The surface this binder covers is a largely helical patch on the delta subunit of F0F1 ATP synthase from Enterobacterales. It combines hydrophobic side chains with acidic and other polar ones, and takes in short stretches of loop. The binder is a 72-residue minibinder that lays two helices across the patch. The structures and the changes in binding described here all come from prediction, and none was measured.

Target sequence: MSEFVTVARPYAKAAFDFAVEHNSVERWQDMLAFAAEVTKNDQMAELLSGALAPETLSEAFIAICGEQLDENGQNLIKVMAENNRLKVLPDVLGAIHSPARGQ

Starting binder: GPPPGSPAGRRLRRRRFARRMRRLMKKNLKRLLRKVERELAAGEAKDPREARRLAKSLQPIIAEIEALQAAD

The predicted pose of the binder on its target:
Amino acid sequence: MSEFVTVARPYAKAAFDFAVEHNSVERWQDMLAFAAEVTKNDQMAELLSGALAPETLSEAFIAICGEQLDENGQNLIKVMAENNRLKVLPDVLGAIHSPARGQ
Amino acid sequence: GPPPGSPAGRRLRRRRFARRMRRLMKKNLKRLLRKVERELAAGEAKDPREARRLAKSLQPIIAEIEALQAAD
């Protein structure tokens, strides 16, 4: 199991628990799929590994996703950027598809 | 087109998603870059050094996406 998968599990659990509580699991899956594809884009690697401050990085990432993120998705991005965790978004998506196995 | 559940259908859906994402990313990246450049030119950037760093990071991303689209 990669270190990224282990780090991703708490974010996936938080997102999934919120999504179930608010009956928005499909919406969250769509948001995370788009955000994960942004982080997997080869051209984004320099931005994500650069020296940008966490606030600048989160604002830029949210702007790049545009209307694909609602306020709740934006808040997740802010928390993840503050902890330098945007790189694990593909693993967050993977974990939310299989939350029962990680519990 | 091919059935959605077939291997060919799954490949078609993945390609459509990738094209849509590249189009949306390019649009949003260009909008962000224009905003940052306007703020720098007007002296309105909160942190001009950080803003210049961001603009420098965005330019090659946009160029690469445009190159990929031209190859289609």
């Amino acid at each position: 199991m990669s270190e990224f998968v282990t780090v991703a599990r708490p974010y996936a659990k938080a997102a999934f628990d919120f999504a179930v509580e608010h009956n928005s699991v499909e919406r969250w899956q769509d948001m995370l799929a788009f955000a994960a594809e942004v982080t997997k884009n080869d051209q984004m690697a320099e931005l994500l590994s650069g020296a940008l401050a966490p606030e600048t990085l989160s604002e830029a990432f949210i702007a790049i996703c545009g209307e694909q993120l609602d306020e709740n998705g934006q808040n997740l991005i802010k928390v993840m950027a503050e902890n330098n965790r945007l790189k694990v978004l593909p693993d967050v998506l993977g974990a939310i598809h299989s939350p029962a196995r990680g519990q | 087109g091919p059935p959605p559940g077939s291997p060919a259908g799954r490949r078609l859906r993945r390609r459509r998603f990738a094209r849509r994402m590249r189009r949306l990313m390019k649009k949003n990246l260009k909008r962000l870059l224009r905003k940052v450049e306007r703020e720098l030119a007007a002296g309105e950037a909160k942190d001009p050094r950080e803003a210049r760093r961001l603009a420098k990071s965005l330019q090659p991303i946009i160029a690469e996406i445009e190159a990929l689209q031209a190859a289609d």

The binder's first helix runs from Ala33, Phe34 and Glu37 of the target toward its Ala60, Ala63 and Ile64. The second reaches from the target's loop at Leu52 to its Gln43. Each trial makes one edit to the baseline, meaning the best design so far, and is judged against it.

Trial 1 changes Glu50 to Val in the binder's second helix, and predicted affinity decreases sharply. The glutamate rests against target Leu52 and Thr56, and hydrogen-bonds to Thr56 and the backbone of Ala53. A valine side chain cannot form these bonds, which is a likely cause, although the variant cannot be placed reliably on the target.

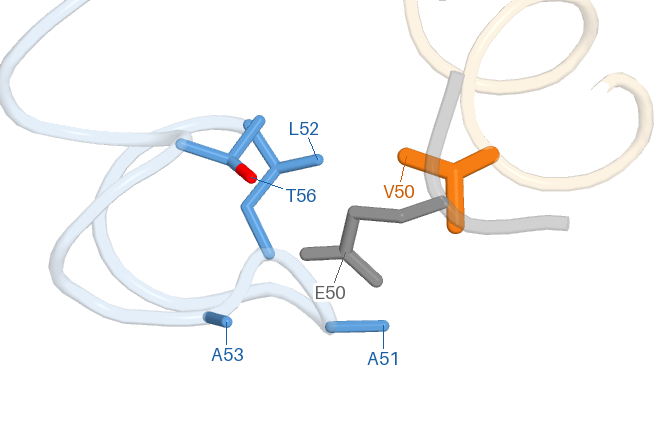
Glu50 to Val, with the old side chain in gray, the new one in orange, and target Ala51, Leu52, Ala53 and Thr56 in blue. Each close-up shows one of several predicted models, with close polar atoms joined by dashes; the discussion ignores those that don't recur across predictions.

Trial 2, Leu24 to Ile in the first helix, is predicted to stabilize the complex. Both isomers lie against target Phe34 and Gln68, while elsewhere binder Glu50 gains packing with target Ala53. Branching closer to the backbone may fit this spot better, though the unchanged partners leave the reason uncertain. Ile24 joins the baseline.

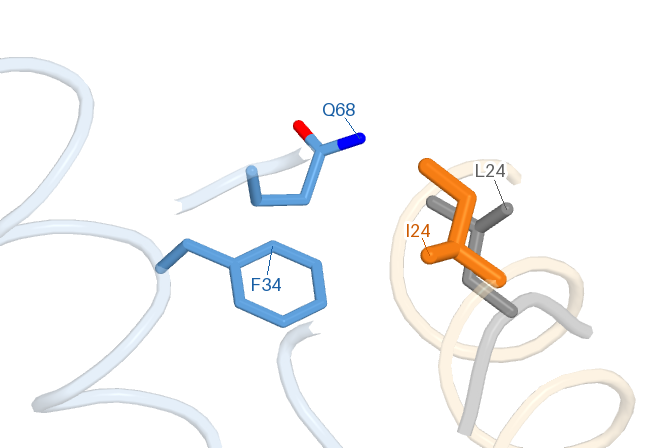
Leu24 to Ile beside target Phe34 and Gln68.

In trial 3, Asn28 to Val in the first helix is predicted to destabilize the complex greatly. Asparagine both touches target Ile64 and hydrogen-bonds to its backbone. Valine contacts target Ala63 and Ile64 but loses the bond, and the binder shifts, taking its Ile24 away from target Phe34 and Gln68. The amide probably helps hold the helix in register.

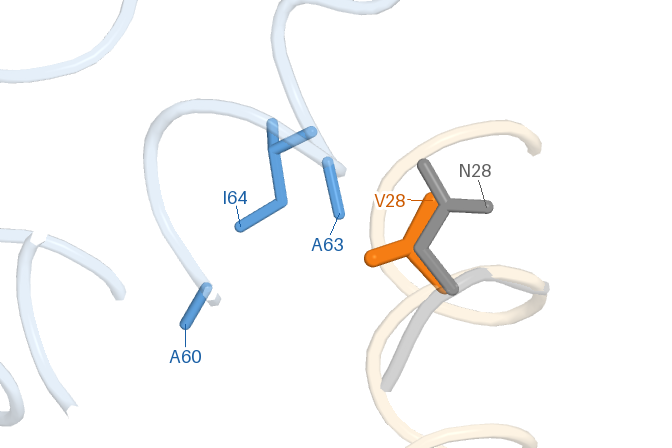
Asn28 to Val near target Ala60, Ala63 and Ile64, with the old binder overlaid on the new pose.

Trial 4 takes binder Asn28 to Tyr, with a large decrease in predicted affinity. No dependable bound arrangement emerges. Tyrosine can hydrogen-bond, but its hydroxyl lies beyond a bulky ring and presumably cannot reach the backbone of target Ile64 as the compact amide does.

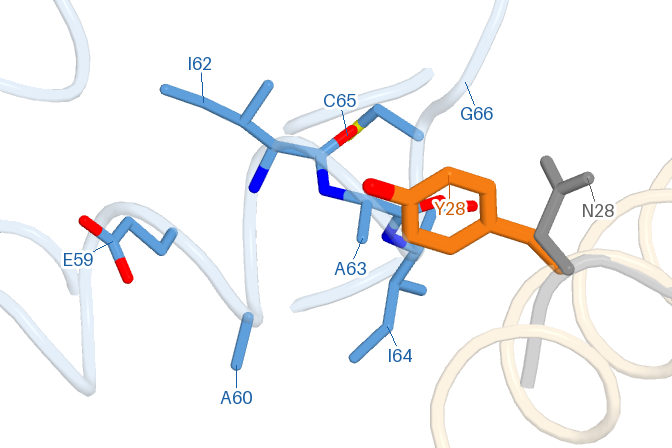
Asn28 to Tyr, overlaid on the earlier pose, among target residues including Ala60, Ala63, Ile64 and Cys65.

Trial 5, Arg53 to Lys in the second helix, leaves predicted affinity about the same. Arginine leans on target Leu52, whereas lysine only grazes Ala51 and Leu52, and binder Glu50 loses some packing. Both side chains are long and positive, which may make them near equivalents here. The baseline keeps Arg53.

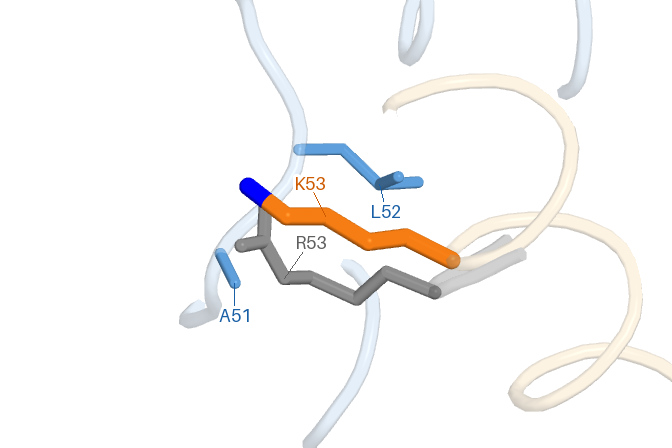
Arg53 to Lys next to target Ala51 and Leu52.

Trial 6 changes binder Glu50 to Ile and is predicted to destabilize the complex severely. As with valine, the model finds no trustworthy placement. A larger hydrocarbon apparently cannot make up for the hydrogen bonds to target Ala53 and Thr56.

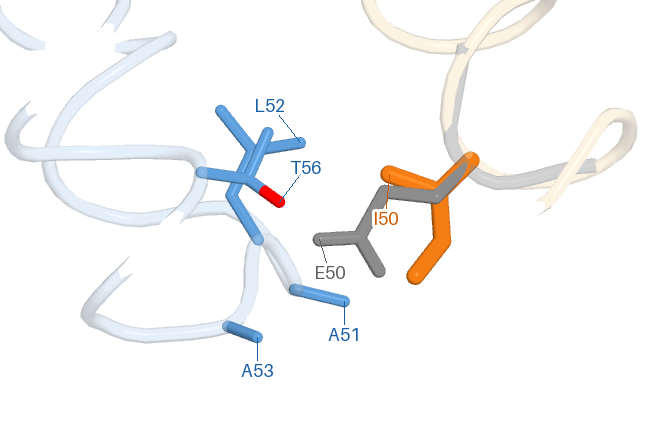
Glu50 to Ile with target Ala51, Leu52, Ala53 and Thr56.

With binder Glu50 to Tyr in trial 7, predicted affinity again decreases steeply, and the binder's position is unresolved. Tyrosine offers a polar group, so polarity alone seems insufficient. The site at target Ala53 and Thr56 may need the charge and shape of a carboxylate, a strong hydrogen-bond acceptor.

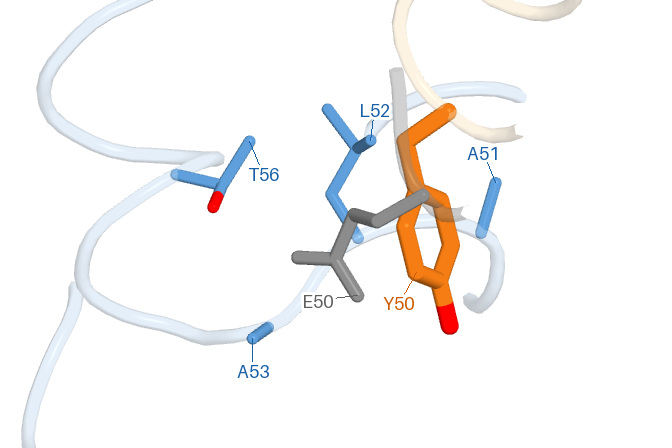
Glu50 to Tyr alongside target Ala51, Leu52, Ala53 and Thr56.

Trial 8, Leu54 to Ser in the second helix, is predicted to destabilize the complex. Leucine spans target Leu52 and Ala60, and serine trades that packing for a hydrogen bond to the backbone of target Ala53. The binder also moves, and its Ile24 leaves target Phe34 and Gln68 for Ile64. A new hydrogen bond must compete with bonds to water, and here it seems not to repay the lost hydrophobic contact.

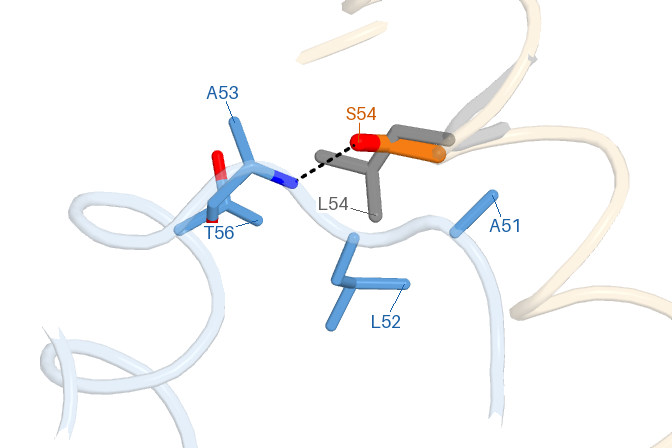
Leu54 to Ser near target Ala51, Leu52, Ala53 and Thr56, with the old binder superimposed on the new pose.

Trial 9 changes Ala18 to Arg in the first helix, and predicted affinity increases. Alanine has no consistent contact with the target, while arginine just reaches target Glu37. Opposite charges attract without tight packing, so the benefit is plausibly electrostatic. Arg18 is carried forward with Ile24.

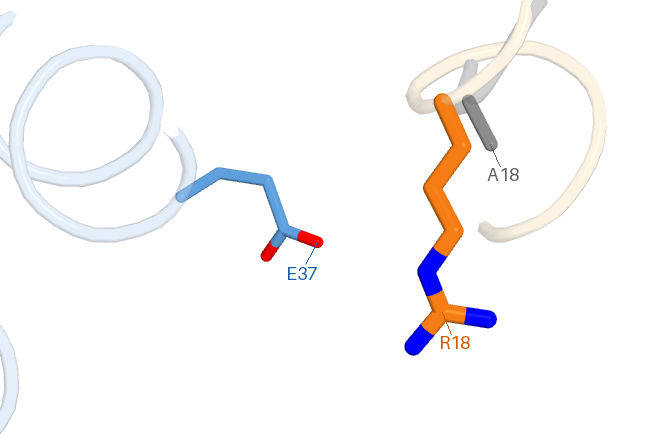
Ala18 to Arg beside target Glu37.

In trial 10, Glu64 to Val in the binder's second helix decreases predicted affinity. The glutamate sits close to the like charge of target Asp42, but it also contacts target Gln43 and hydrogen-bonds to its backbone. Valine removes the charge and keeps the contact, without the bond. That bond may be worth more than relief from repulsion, and valine's lower preference for helices could add to the cost.

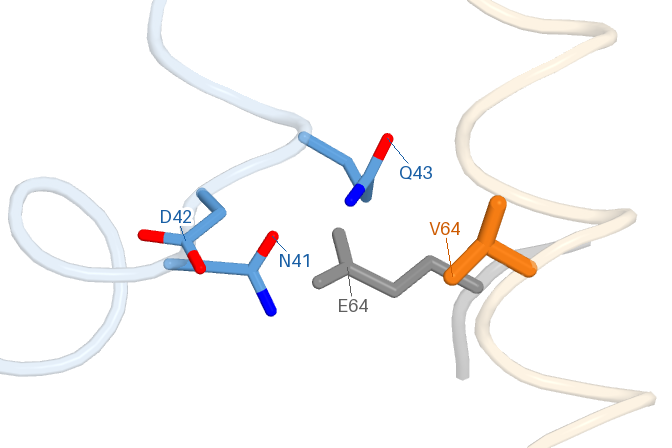
Glu64 to Val with target Asn41, Asp42 and Gln43.

Trial 11 takes binder Ile24 to Tyr and is predicted to destabilize the complex strongly. Tyrosine retains target Phe34 and Gln68, adds Gly66, and hydrogen-bonds to the backbone of Glu67. On the other helix, however, binder Glu64 loses its bond to target Gln43. The local contacts do not explain so large a loss; perhaps the ring is too bulky for both helices to seat well.

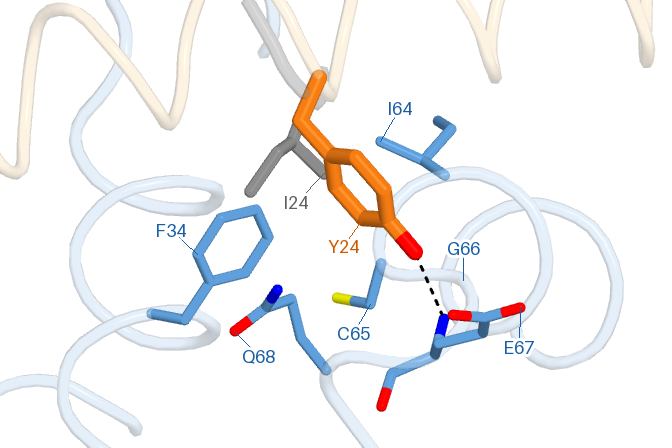
Ile24 to Tyr among target residues including Phe34, Gly66, Glu67 and Gln68.

Trial 12, binder Glu50 to Asp, makes little difference to predicted affinity. The shorter side chain gives up packing with target Ala53, yet still hydrogen-bonds to that residue's backbone and to Thr56. Set beside valine, isoleucine and tyrosine, this suggests that the carboxylate matters more than the length of its stalk. Glu50 stays in the baseline.

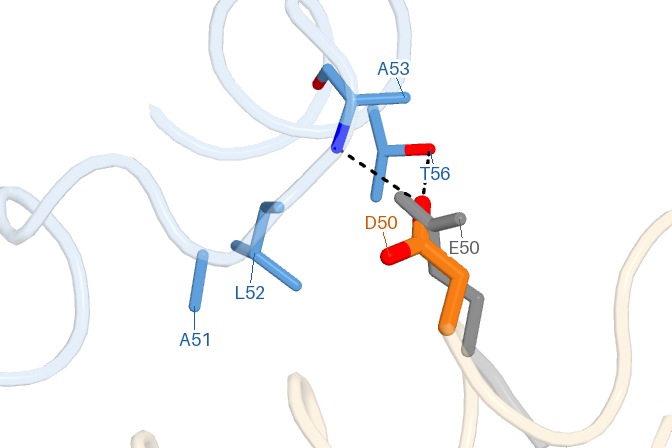
Glu50 to Asp near target Ala51, Leu52, Ala53 and Thr56.

When trial 13 changes Leu58 to Ile in the second helix, predicted affinity decreases. Leucine only brushes target Ile64, and isoleucine makes no lasting contact. Binder Ile61 also loses target Leu47, and binder Glu64 loses its bond to target Gln43. A residue with little direct contact may thus matter by positioning its neighbors.

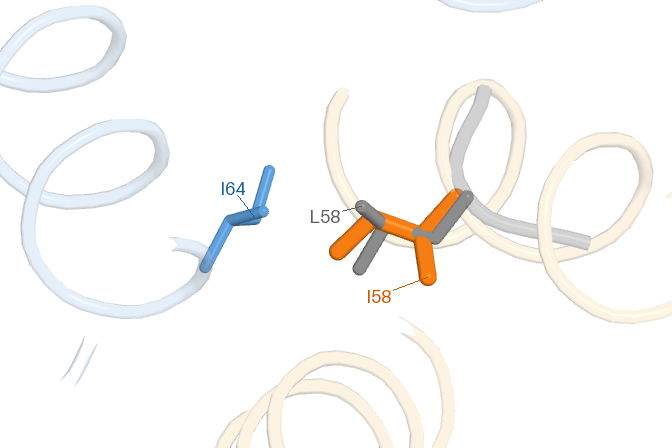
Leu58 to Ile next to target Ile64.

Trial 14, Leu32 to Val in the first helix, brings a large decrease in predicted affinity. Leucine covers target Ala60 and Ala63, but valine reaches only Ala63, and the bond from binder Glu64 to target Gln43 disappears again. Because alanines project so little, the binder probably has to supply the length that closes this gap.

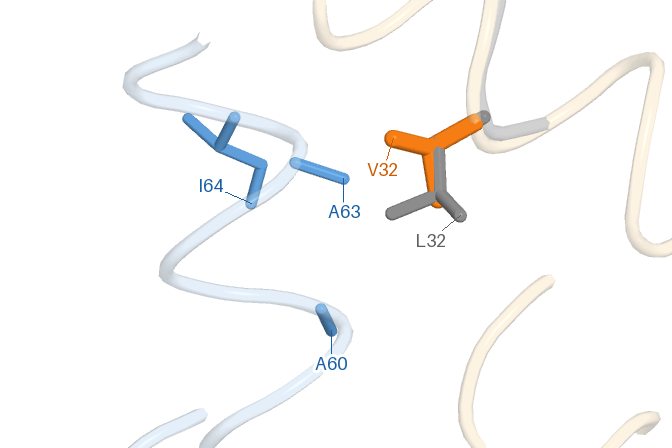
Leu32 to Val with target Ala60, Ala63 and Ile64.

Trial 15, Met21 to Val in the first helix, is predicted to stabilize the complex. Valine keeps methionine's contacts with target Phe34 and Glu37, while binder Met25 gains target Met44 and binder Glu64 gains packing with target Asp42. A compact side chain may let the binder settle closer, and it has less flexibility to lose on binding. Val21 enters the baseline.

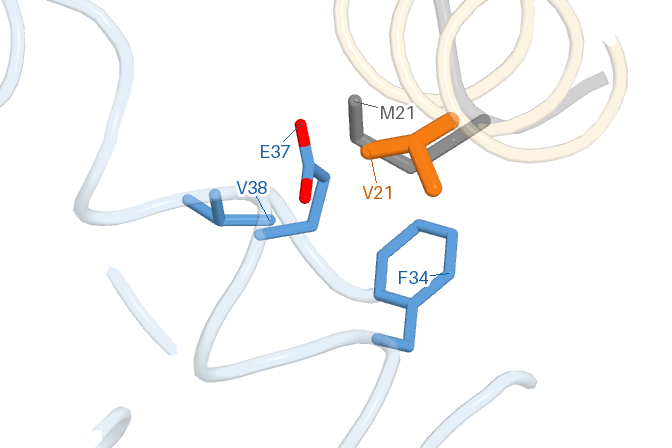
Met21 to Val beside target Phe34, Glu37 and Val38.

Trial 16 changes binder Val21 to Trp, and predicted affinity decreases. Tryptophan keeps valine's partners and adds target Val38 and a hydrogen bond to the backbone of Phe34. Other first-helix contacts appear too, but binder Arg18, Met25 and Pro60 lose target Glu37, Met44 and Gln43, respectively. The large ring seems to gain its contacts at the expense of the wider fit, and Val21 is retained.

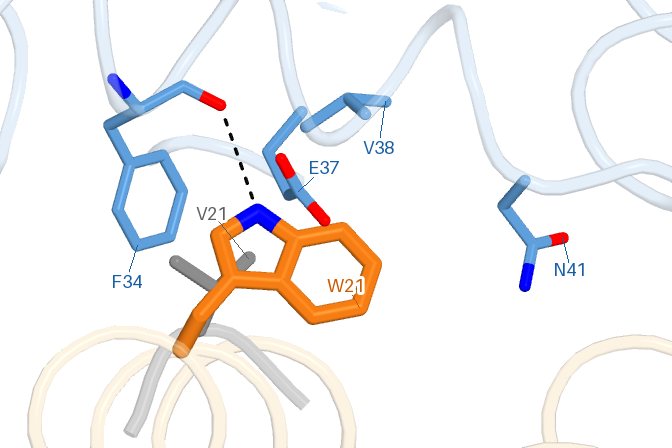
Val21 to Trp among target Phe34, Glu37, Val38 and Asn41.

The best design of the series combines Leu24 to Ile, Ala18 to Arg and Met21 to Val. Its predicted affinity is far higher than that of the starting binder, and its interface is modelled with confidence.

Final binder: GPPPGSPAGRRLRRRRFRRRVRRIMKKNLKRLLRKVERELAAGEAKDPREARRLAKSLQPIIAEIEALQAAD

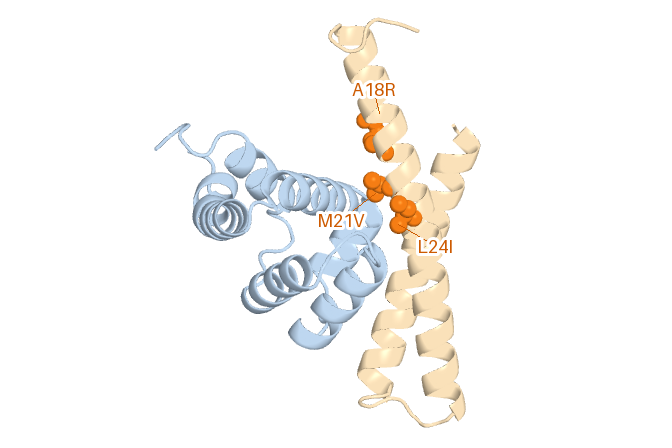
The whole final complex, with the target in pale blue, the binder in pale orange, and side chains that differ from the start as orange spheres.

Against this target, the predictions favor a closely fitted hydrophobic face held by hydrogen bonds to the target's backbone. The binder's polar anchors are a carboxylate at position 50, either Glu or Asp, for target Ala53 and Thr56; Asn28 for target Ile64; and Glu64 for target Gln43. Leucine is preferred at binder positions 32 and 54, around target Ala60, and in a supporting role at 58. Near target Phe34, compact branched residues do best, with Val at binder position 21 and Ile at 24, while Arg18 offers a positive charge to target Glu37. Binder Phe17, Met25, Leu29 and Ile61 complete the hydrophobic face, though no trial tests them.

The predictions disfavor replacing the polar anchors with hydrophobic or aromatic side chains, shortening the leucines at binder positions 32 and 54, and placing large rings at 21 or 24, even where a ring adds contacts of its own.